Designing a helical minibinder against a lipocalin-like protein

A binder at this site had to cover nonpolar side chains on a set of strands while accommodating the arginines, histidines and other polar groups around them. Burying nonpolar surface is generally favorable, but burying a polar group without a partner is costly. The target was a lipocalin-like domain-containing protein from Ectothiorhodospira mobilis. All structures and binding effects described here were computed, and none was measured.

Target sequence: MPLLGCLSGCGPEAPLPHLGIWEVTRVVATEEGEEEADRKDALVGQRAVYTRHMAHFESMQCLRPQYTREPMPAGAGEPAVAGVEQAGSLQERIIISCRGKTLPPEQGGMLYLRDRDTLLMTWEGGILYLQRRSQGPSASY

Starting binder, the initial parent sequence: QDDDEKAYAEAKREIMRALSKRKSDEAKELKKIASELFKKGEPSEDGEDILEAIKELLSFSGDNYASVRRILEAL

Backbone model:
């Protein structure tokens, strides 16, 4: 059946603003000793990849990821980034699921989009700041 | 069946074409790595998803070659 892709693509594709290649530029330790902070500092320069077919960072690899975009919770309802970012500075969060199961925050399962070029990622008890290094094709409209 | 094999082979060709358009030393190195890996690979569901991810990355603007290399070497 030459229209097999039609079955997969018959639903609308949601825009996904986080797709691309991102590089860790800063690590914020939220709860740990200095040894944990030193270990996470080695992550500066490492890259995360998000596409429609793969999410990948360090030991995390997810084929056929599902990305769920949500507005930021009202008020102080997001403790993972409380004290790291000012209220209202983050535009949305993106939840990553793999094979129908939500990835834990420790494995990069929660992303926060601050702006077009700045992404925050939960990772092993901390927050990674990432700068966009690549973006997908965009319509000029 | 035959359409699936064509799609897998077409993804490989699109990747090689995208790499051939670039003249950087990194793109030339990636082309050599991809050429060798594509000779021995067999179609699989994971392999197809990885090839599609590589194709997507190569369509992105900006510096993508280090990330593409890492994913290719995981094939």
């Amino acid at each position: 059946m030459p229209l097999l892709g039609c079955l997969s693509g018959c639903g609308p594709e949601a825009p996904l603003p986080h797709l691309g290649i991102w590089e860790v530029t800063r690590v914020v330790a939220t709860e740990e000793g200095e040894e944990e902070a030193d270990r996470k500092d080695a992550l500066v320069g490492q890259r995360a990849v998000y596409t429609r077919h793969m999410a990948h960072f360090e030991s995390m690899q997810c084929l056929r990821p599902q990305y769920t975009r949500e507005p930021m919770p009202a008020g102080a309802g997001e403790p993972a980034v409380a004290g790291v970012e000012q209220a209202g500075s983050l535009q949305e969060r993106i939840i990553i699921s793999c094979r129908g199961k939500t990835l834990p925050p420790e494995q990069g399962g929660m992303l926060y989009l601050r702006d077009r070029d700045t992404l925050l990622m939960t990772w092993e008890g901390g927050i990674l700041y990432l700068q966009r290094r690549s973006q997908g094709p965009s319509a000029s409209y | 069946q035959d359409d699936d094999e064509k799609a897998y082979a077409e993804a490989k060709r699109e990747i090689m074409r995208a790499l051939s358009k670039r003249k950087s030393d990194e793109a030339k190195e990636l082309k050599k790595i991809a050429s060798e890996l594509f000779k021995k690979g067999e179609p699989s569901e994971d392999g197809e998803d990885i090839l599609e991810a590589i194709k997507e990355l190569l369509s992105f603007s900006g510096d993508n070659y280090a990330s593409v290399r890492r994913i290719l070497e995981a094939l």

The first candidate combined Glu26→Asn in binder helix 2 with Ile50→Val in helix 3. Glu26 had no steady contact, while Ile50 lay against target Met54 and Leu63. With these mutations, the parent sequence was predicted to be the far better binder. The pose shifted, Asn26 hydrogen-bonded to target Arg47, and the shorter Val50 lost Met54, though neither mutation could be blamed alone.

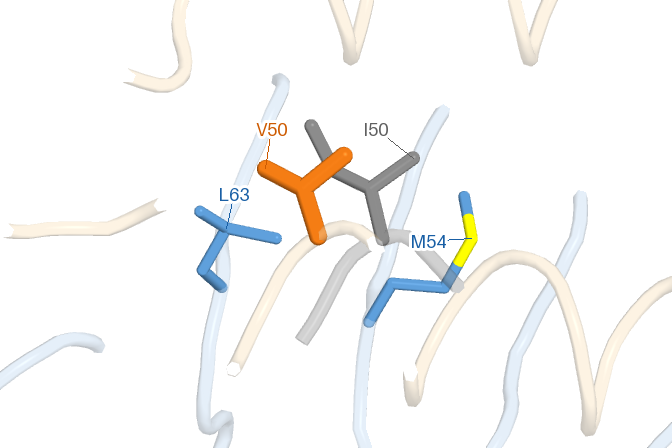
Ile50→Val beside Met54 and Leu63, with the old side chain gray, the new one orange and target residues blue. Only one of the repeated predictions is pictured each time, with dashes for its possible hydrogen bonds; the text counts only contacts that most of the models share.

Asp63→Glu and Arg70→Phe changed helix 4, where Asp63 formed a salt bridge with target Arg47 and Arg70 rested on target His56. Per the model, binding moved downward. In a shifted pose, Glu63 kept only a backbone hydrogen bond to Arg47 and Phe70 met target Gln61. The lost charge pair may have contributed.

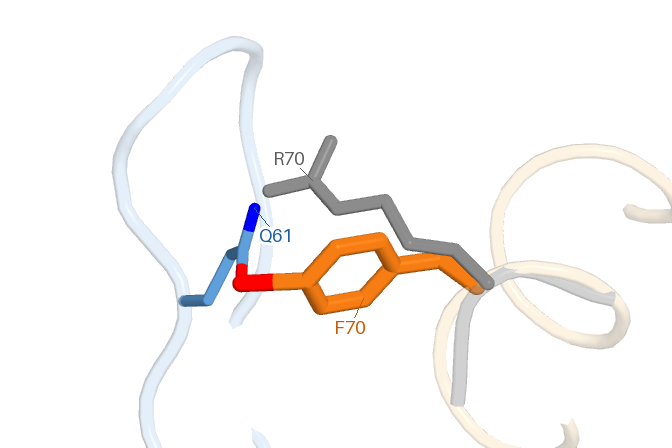
Arg70→Phe near target Gln61, with the old binder laid onto the new pose.

Glu29→Phe replaced a helix 2 residue with no lasting contact. The predicted interface was about as good as that of the parent sequence, which stayed. The ring covered target Ile21, Arg47 and Val49, and helix 2 gained target His56, but contacts lost from helices 3 and 4 perhaps cancelled the benefit.

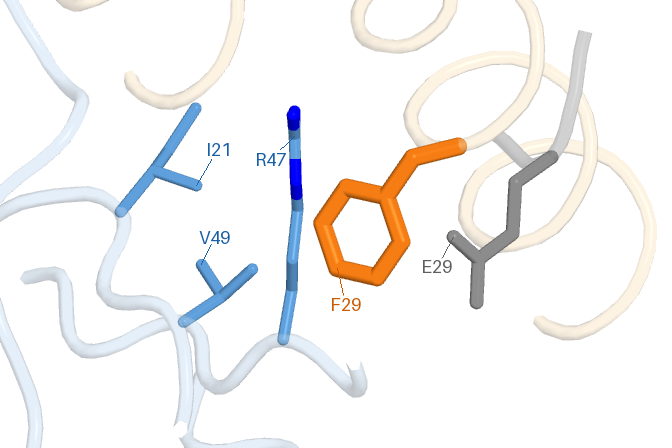
Glu29→Phe with target Ile21, Arg47 and Val49.

Glu56→Met altered a helix 3 residue that hydrogen-bonded to target Thr51 and His53 and to the backbone of Arg52 and His53. The parent sequence was expected to remain the better binder. Methionine touched target Gly20 and Thr51 but made none of those bonds, suggesting that this loop needed a polar partner.

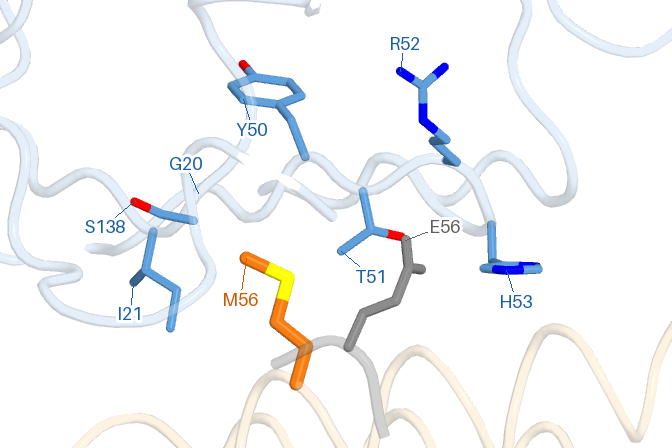
Glu56→Met near target Gly20, Thr51, Arg52 and His53.

Asp63→Gly and Ser67→Tyr replaced the partner of target Arg47 and a small residue lying against target Ile21. Modelled binding fell sharply, and no reliable pose emerged. Glycine removed a charge and may have loosened helix 4, while tyrosine may have been too bulky.

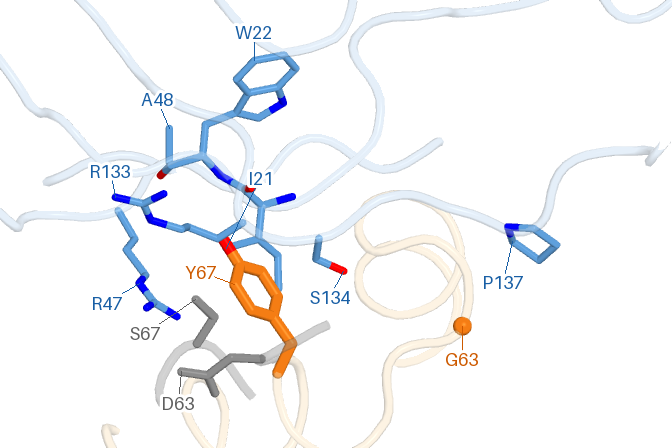
Ser67→Tyr and Asp63→Gly, laid onto the earlier pose near target Ile21 and Arg47.

Glu56→Trp came with Phe60→Lys. Glu56 held the polar loop, and Phe60, also in helix 3, spread over target Gly20, Ile21, Thr51, Ser134, Gly136 and Pro137. The predicted interface was far worse, with no dependable placement. The pair probably sacrificed both hydrogen bonding and aromatic packing.

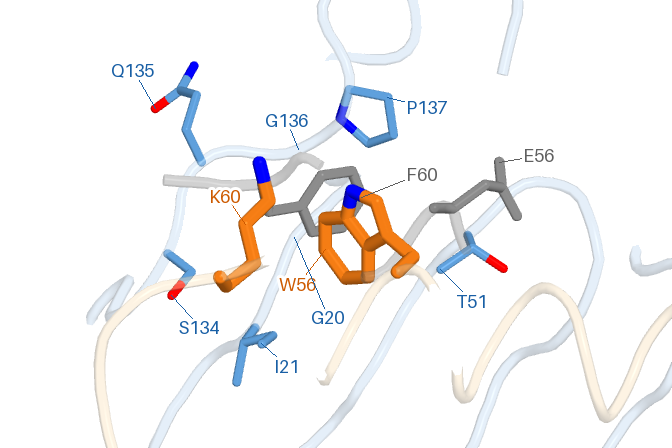
Glu56→Trp and Phe60→Lys near target Gly20, Ile21, Thr51 and Pro137.

Asp46→Leu and Leu57→Phe changed helix 3 residues that touched, respectively, target Leu63 and target Ile21, Val49 and Thr51. The parent sequence was predicted to bind far better. The model could not place this candidate with confidence, so crowding by Phe57 was only one possible cause.

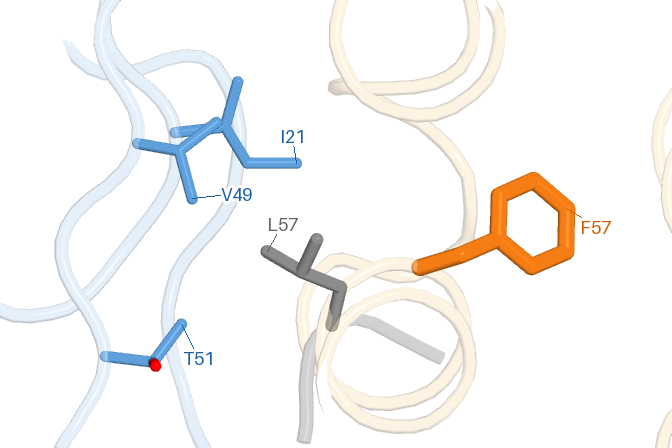
Leu57→Phe, laid onto the earlier pose near target Ile21, Val49 and Thr51.

Phe60→Thr and Arg70→Ser replaced the ring over target Gly20 and Ile21 and the arginine on target His56. Computed binding declined. Thr60 only grazed target Ser134, and Ser70 scarcely reached His56, so the shorter side chains probably left too much surface uncovered.

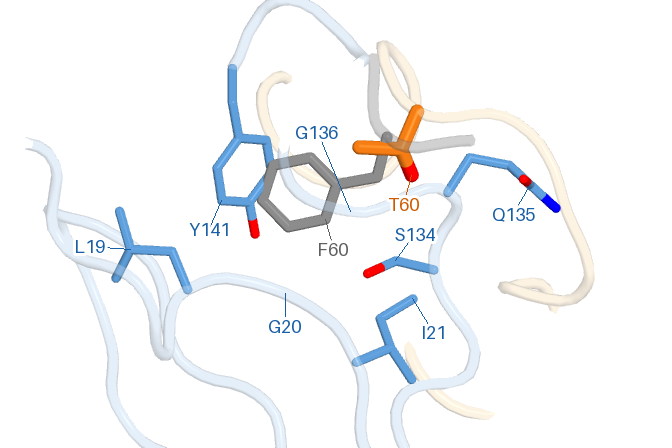
Phe60→Thr near target Gly20, Ile21 and Ser134.

Glu29→Phe returned with Leu57→Val. Glu29 lacked a steady partner, while Leu57 sat on target Ile21, Val49 and Thr51. The predicted interface was better, and this candidate became the parent sequence. Phe29 again covered Ile21, Arg47 and Val49, while Val57 made only light contacts. As the pose shifted, binder Ile33 and Glu36 engaged target His56, and helix 4 lost contacts. Since Phe29 alone had made little difference, the smaller valine may have let helix 2 settle more favorably. Valine was never tested without Phe29.

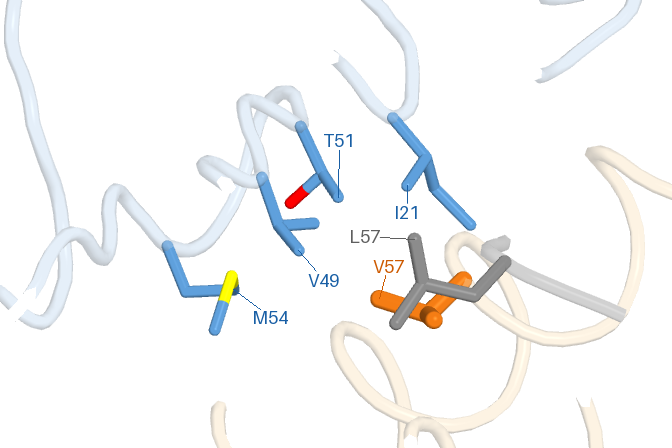
Leu57→Val with target Ile21, Val49, Thr51 and Met54.

Asp25→Asn in helix 2 accompanied Glu56→Pro. Asp25 brushed target Arg47, and Glu56 still bonded to the target loop from Thr51 to His53. The parent sequence was expected to be much the better binder. No trustworthy pose was found, plausibly because proline both removed those bonds and disturbed the helix.

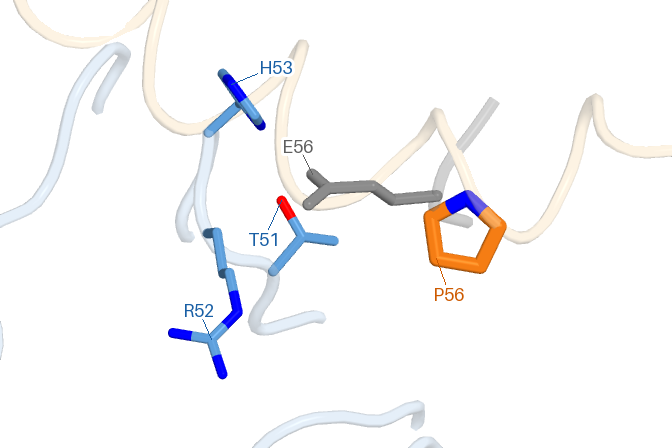
Glu56→Pro, laid onto the earlier pose near target Thr51, Arg52 and His53.

Glu45→Trp and Asp49→Lys changed two helix 3 partners of target Arg64, the first linked by a backbone hydrogen bond and the second by a salt bridge. In the model, binding dropped steeply and the pose became uncertain. Lysine may have repelled the arginine, although tryptophan's share was unknown.

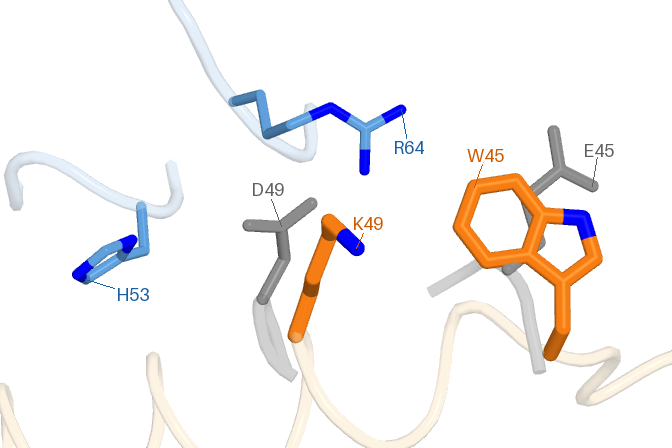
Asp49→Lys and Glu45→Trp near target His53 and Arg64.

Glu26→Asp and Glu56→Leu altered a faint contact with target Arg47 and the hydrogen bonds to target Thr51 and His53. The computed interface was far poorer, without a convincing pose. Like methionine, tryptophan and proline, leucine could not reproduce the carboxylate's bonds, a likely common cause.

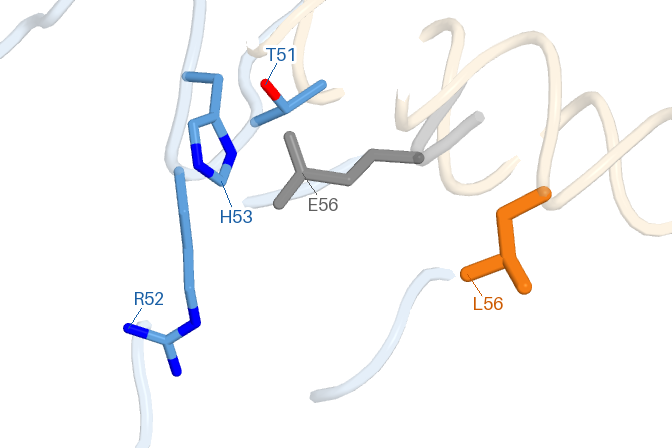
Glu56→Leu, laid onto the earlier pose near target Thr51, Arg52 and His53.

Lys40→Ser in helix 2 was paired with Phe60→Tyr. Lys40 leaned on target Gln61, and Phe60 covered target Leu19, Gly20, Ile21, Thr51 and Ser134. This candidate was predicted to outperform the parent sequence, and replaced it. Ser40 just reached target Leu63 and Arg99, while Tyr60 kept most of the ring's packing and hydrogen-bonded to the backbone of target Tyr50. That bond was a plausible source of the gain, but the mutations were not separated.

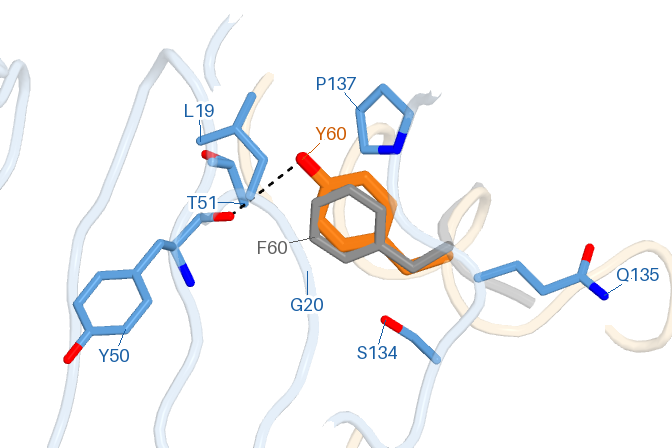
Phe60→Tyr with target Leu19, Gly20, Tyr50 and Thr51.

Leu37→Thr changed a helix 2 residue resting on target Met54. Modelled binding moved downward. Threonine hydrogen-bonded to target Gln61, which apparently did not repay the lost nonpolar contact.

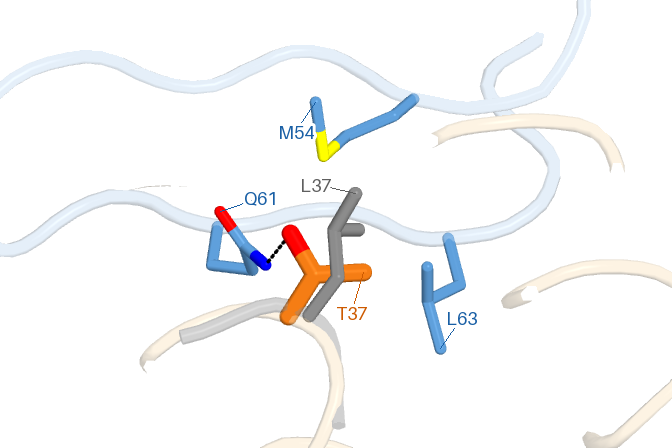
Leu37→Thr with target Met54, Gln61 and Leu63.

Glu36→Lys and Leu37→Val replaced the helix 2 partners of target His56 and Met54, respectively. The predicted interface was much worse than that of the parent sequence. Neither new residue held a steady contact, suggesting that valine was too short and lysine a poor substitute for a hydrogen-bond acceptor.

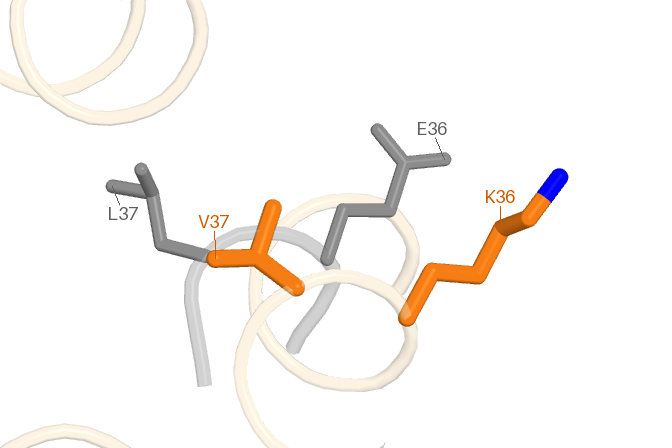
Glu36→Lys and Leu37→Val, with the old binder laid onto the new pose and no target residue close enough to draw.

Glu52→Leu altered a helix 3 residue lying against target His53. The candidate was expected to roughly match the parent sequence, which was retained. Leucine made the same contact, so charge seemed to matter little here.

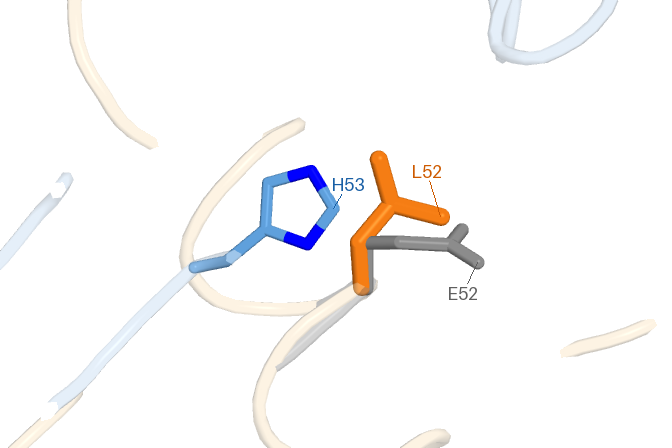
Glu52→Leu beside target His53, with the old binder laid onto the new pose.

Ser61→Thr added a methyl group to a helix 3 residue that lightly touched target Ile21. Per the model, binding moved upward, and this became the parent sequence. Threonine touched Ile21 just as lightly, so the contacts did not explain the gain.

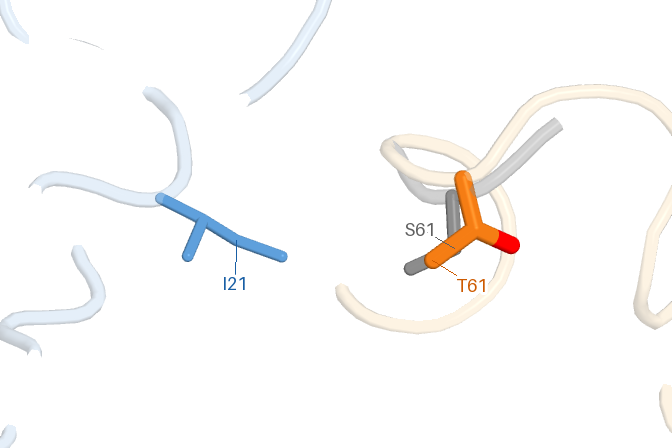
Ser61→Thr beside target Ile21.

Glu36→Lys was then combined with Leu37→Thr. Glu36 hydrogen-bonded to target His56 and Gln61, and Leu37 covered target Met54. The predicted interface was far worse. Lys36 still touched His56 and Gln61 but bonded instead to the backbone of target Glu58, and Thr37 again traded Met54 for Gln61. Threonine alone had cost less in the previous parent sequence, suggesting that lysine added to the damage.

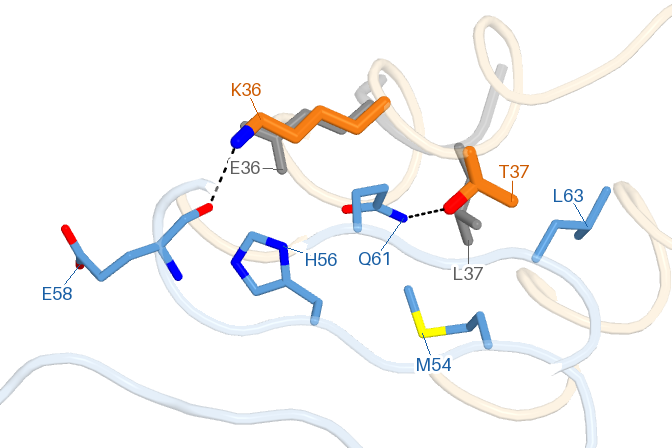
Glu36→Lys and Leu37→Thr with target Met54, His56, Glu58 and Gln61.

The best design carried Glu29→Phe, Lys40→Ser, Leu57→Val, Phe60→Tyr and Ser61→Thr. It was predicted to bind far better than the starting design, through a confidently modelled interface.

Final sequence: QDDDEKAYAEAKREIMRALSKRKSDEAKFLKKIASELFKSGEPSEDGEDILEAIKEVLSYTGDNYASVRRILEAL

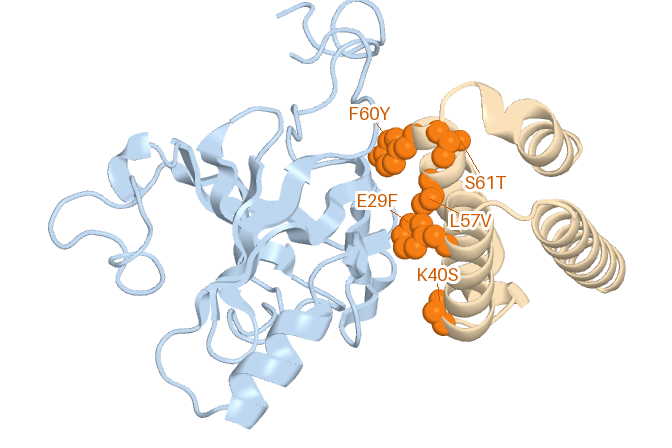
The final complex, with the target pale blue, the binder pale orange and the mutated side chains as orange spheres.

The predictions favored nonpolar cover on the target's strands, supplied by binder helices 2 and 3. They favored Phe29 together with a compact Val57 over target Val49, leucine at binder position 37 against target Met54, and an aromatic ring at position 60 over target Gly20 and Ile21, where tyrosine could also bond to the backbone. Binder Ile33 and Ile50 covered target His56 and Leu63, respectively, and threonine was preferred to serine at binder position 61 for no evident reason.

Around this patch, the predictions favored acidic partners: binder Glu56 for target Thr51 and His53, Glu36 for target His56 and Gln61, and Asp46 and Asp49 for target Arg64. Binder position 52 tolerated leucine. The changes to avoid, several tested only in pairs, were replacing Glu56 with a nonpolar residue, reversing the charge at binder position 36 or 49, shortening Leu37, and removing the ring at position 60.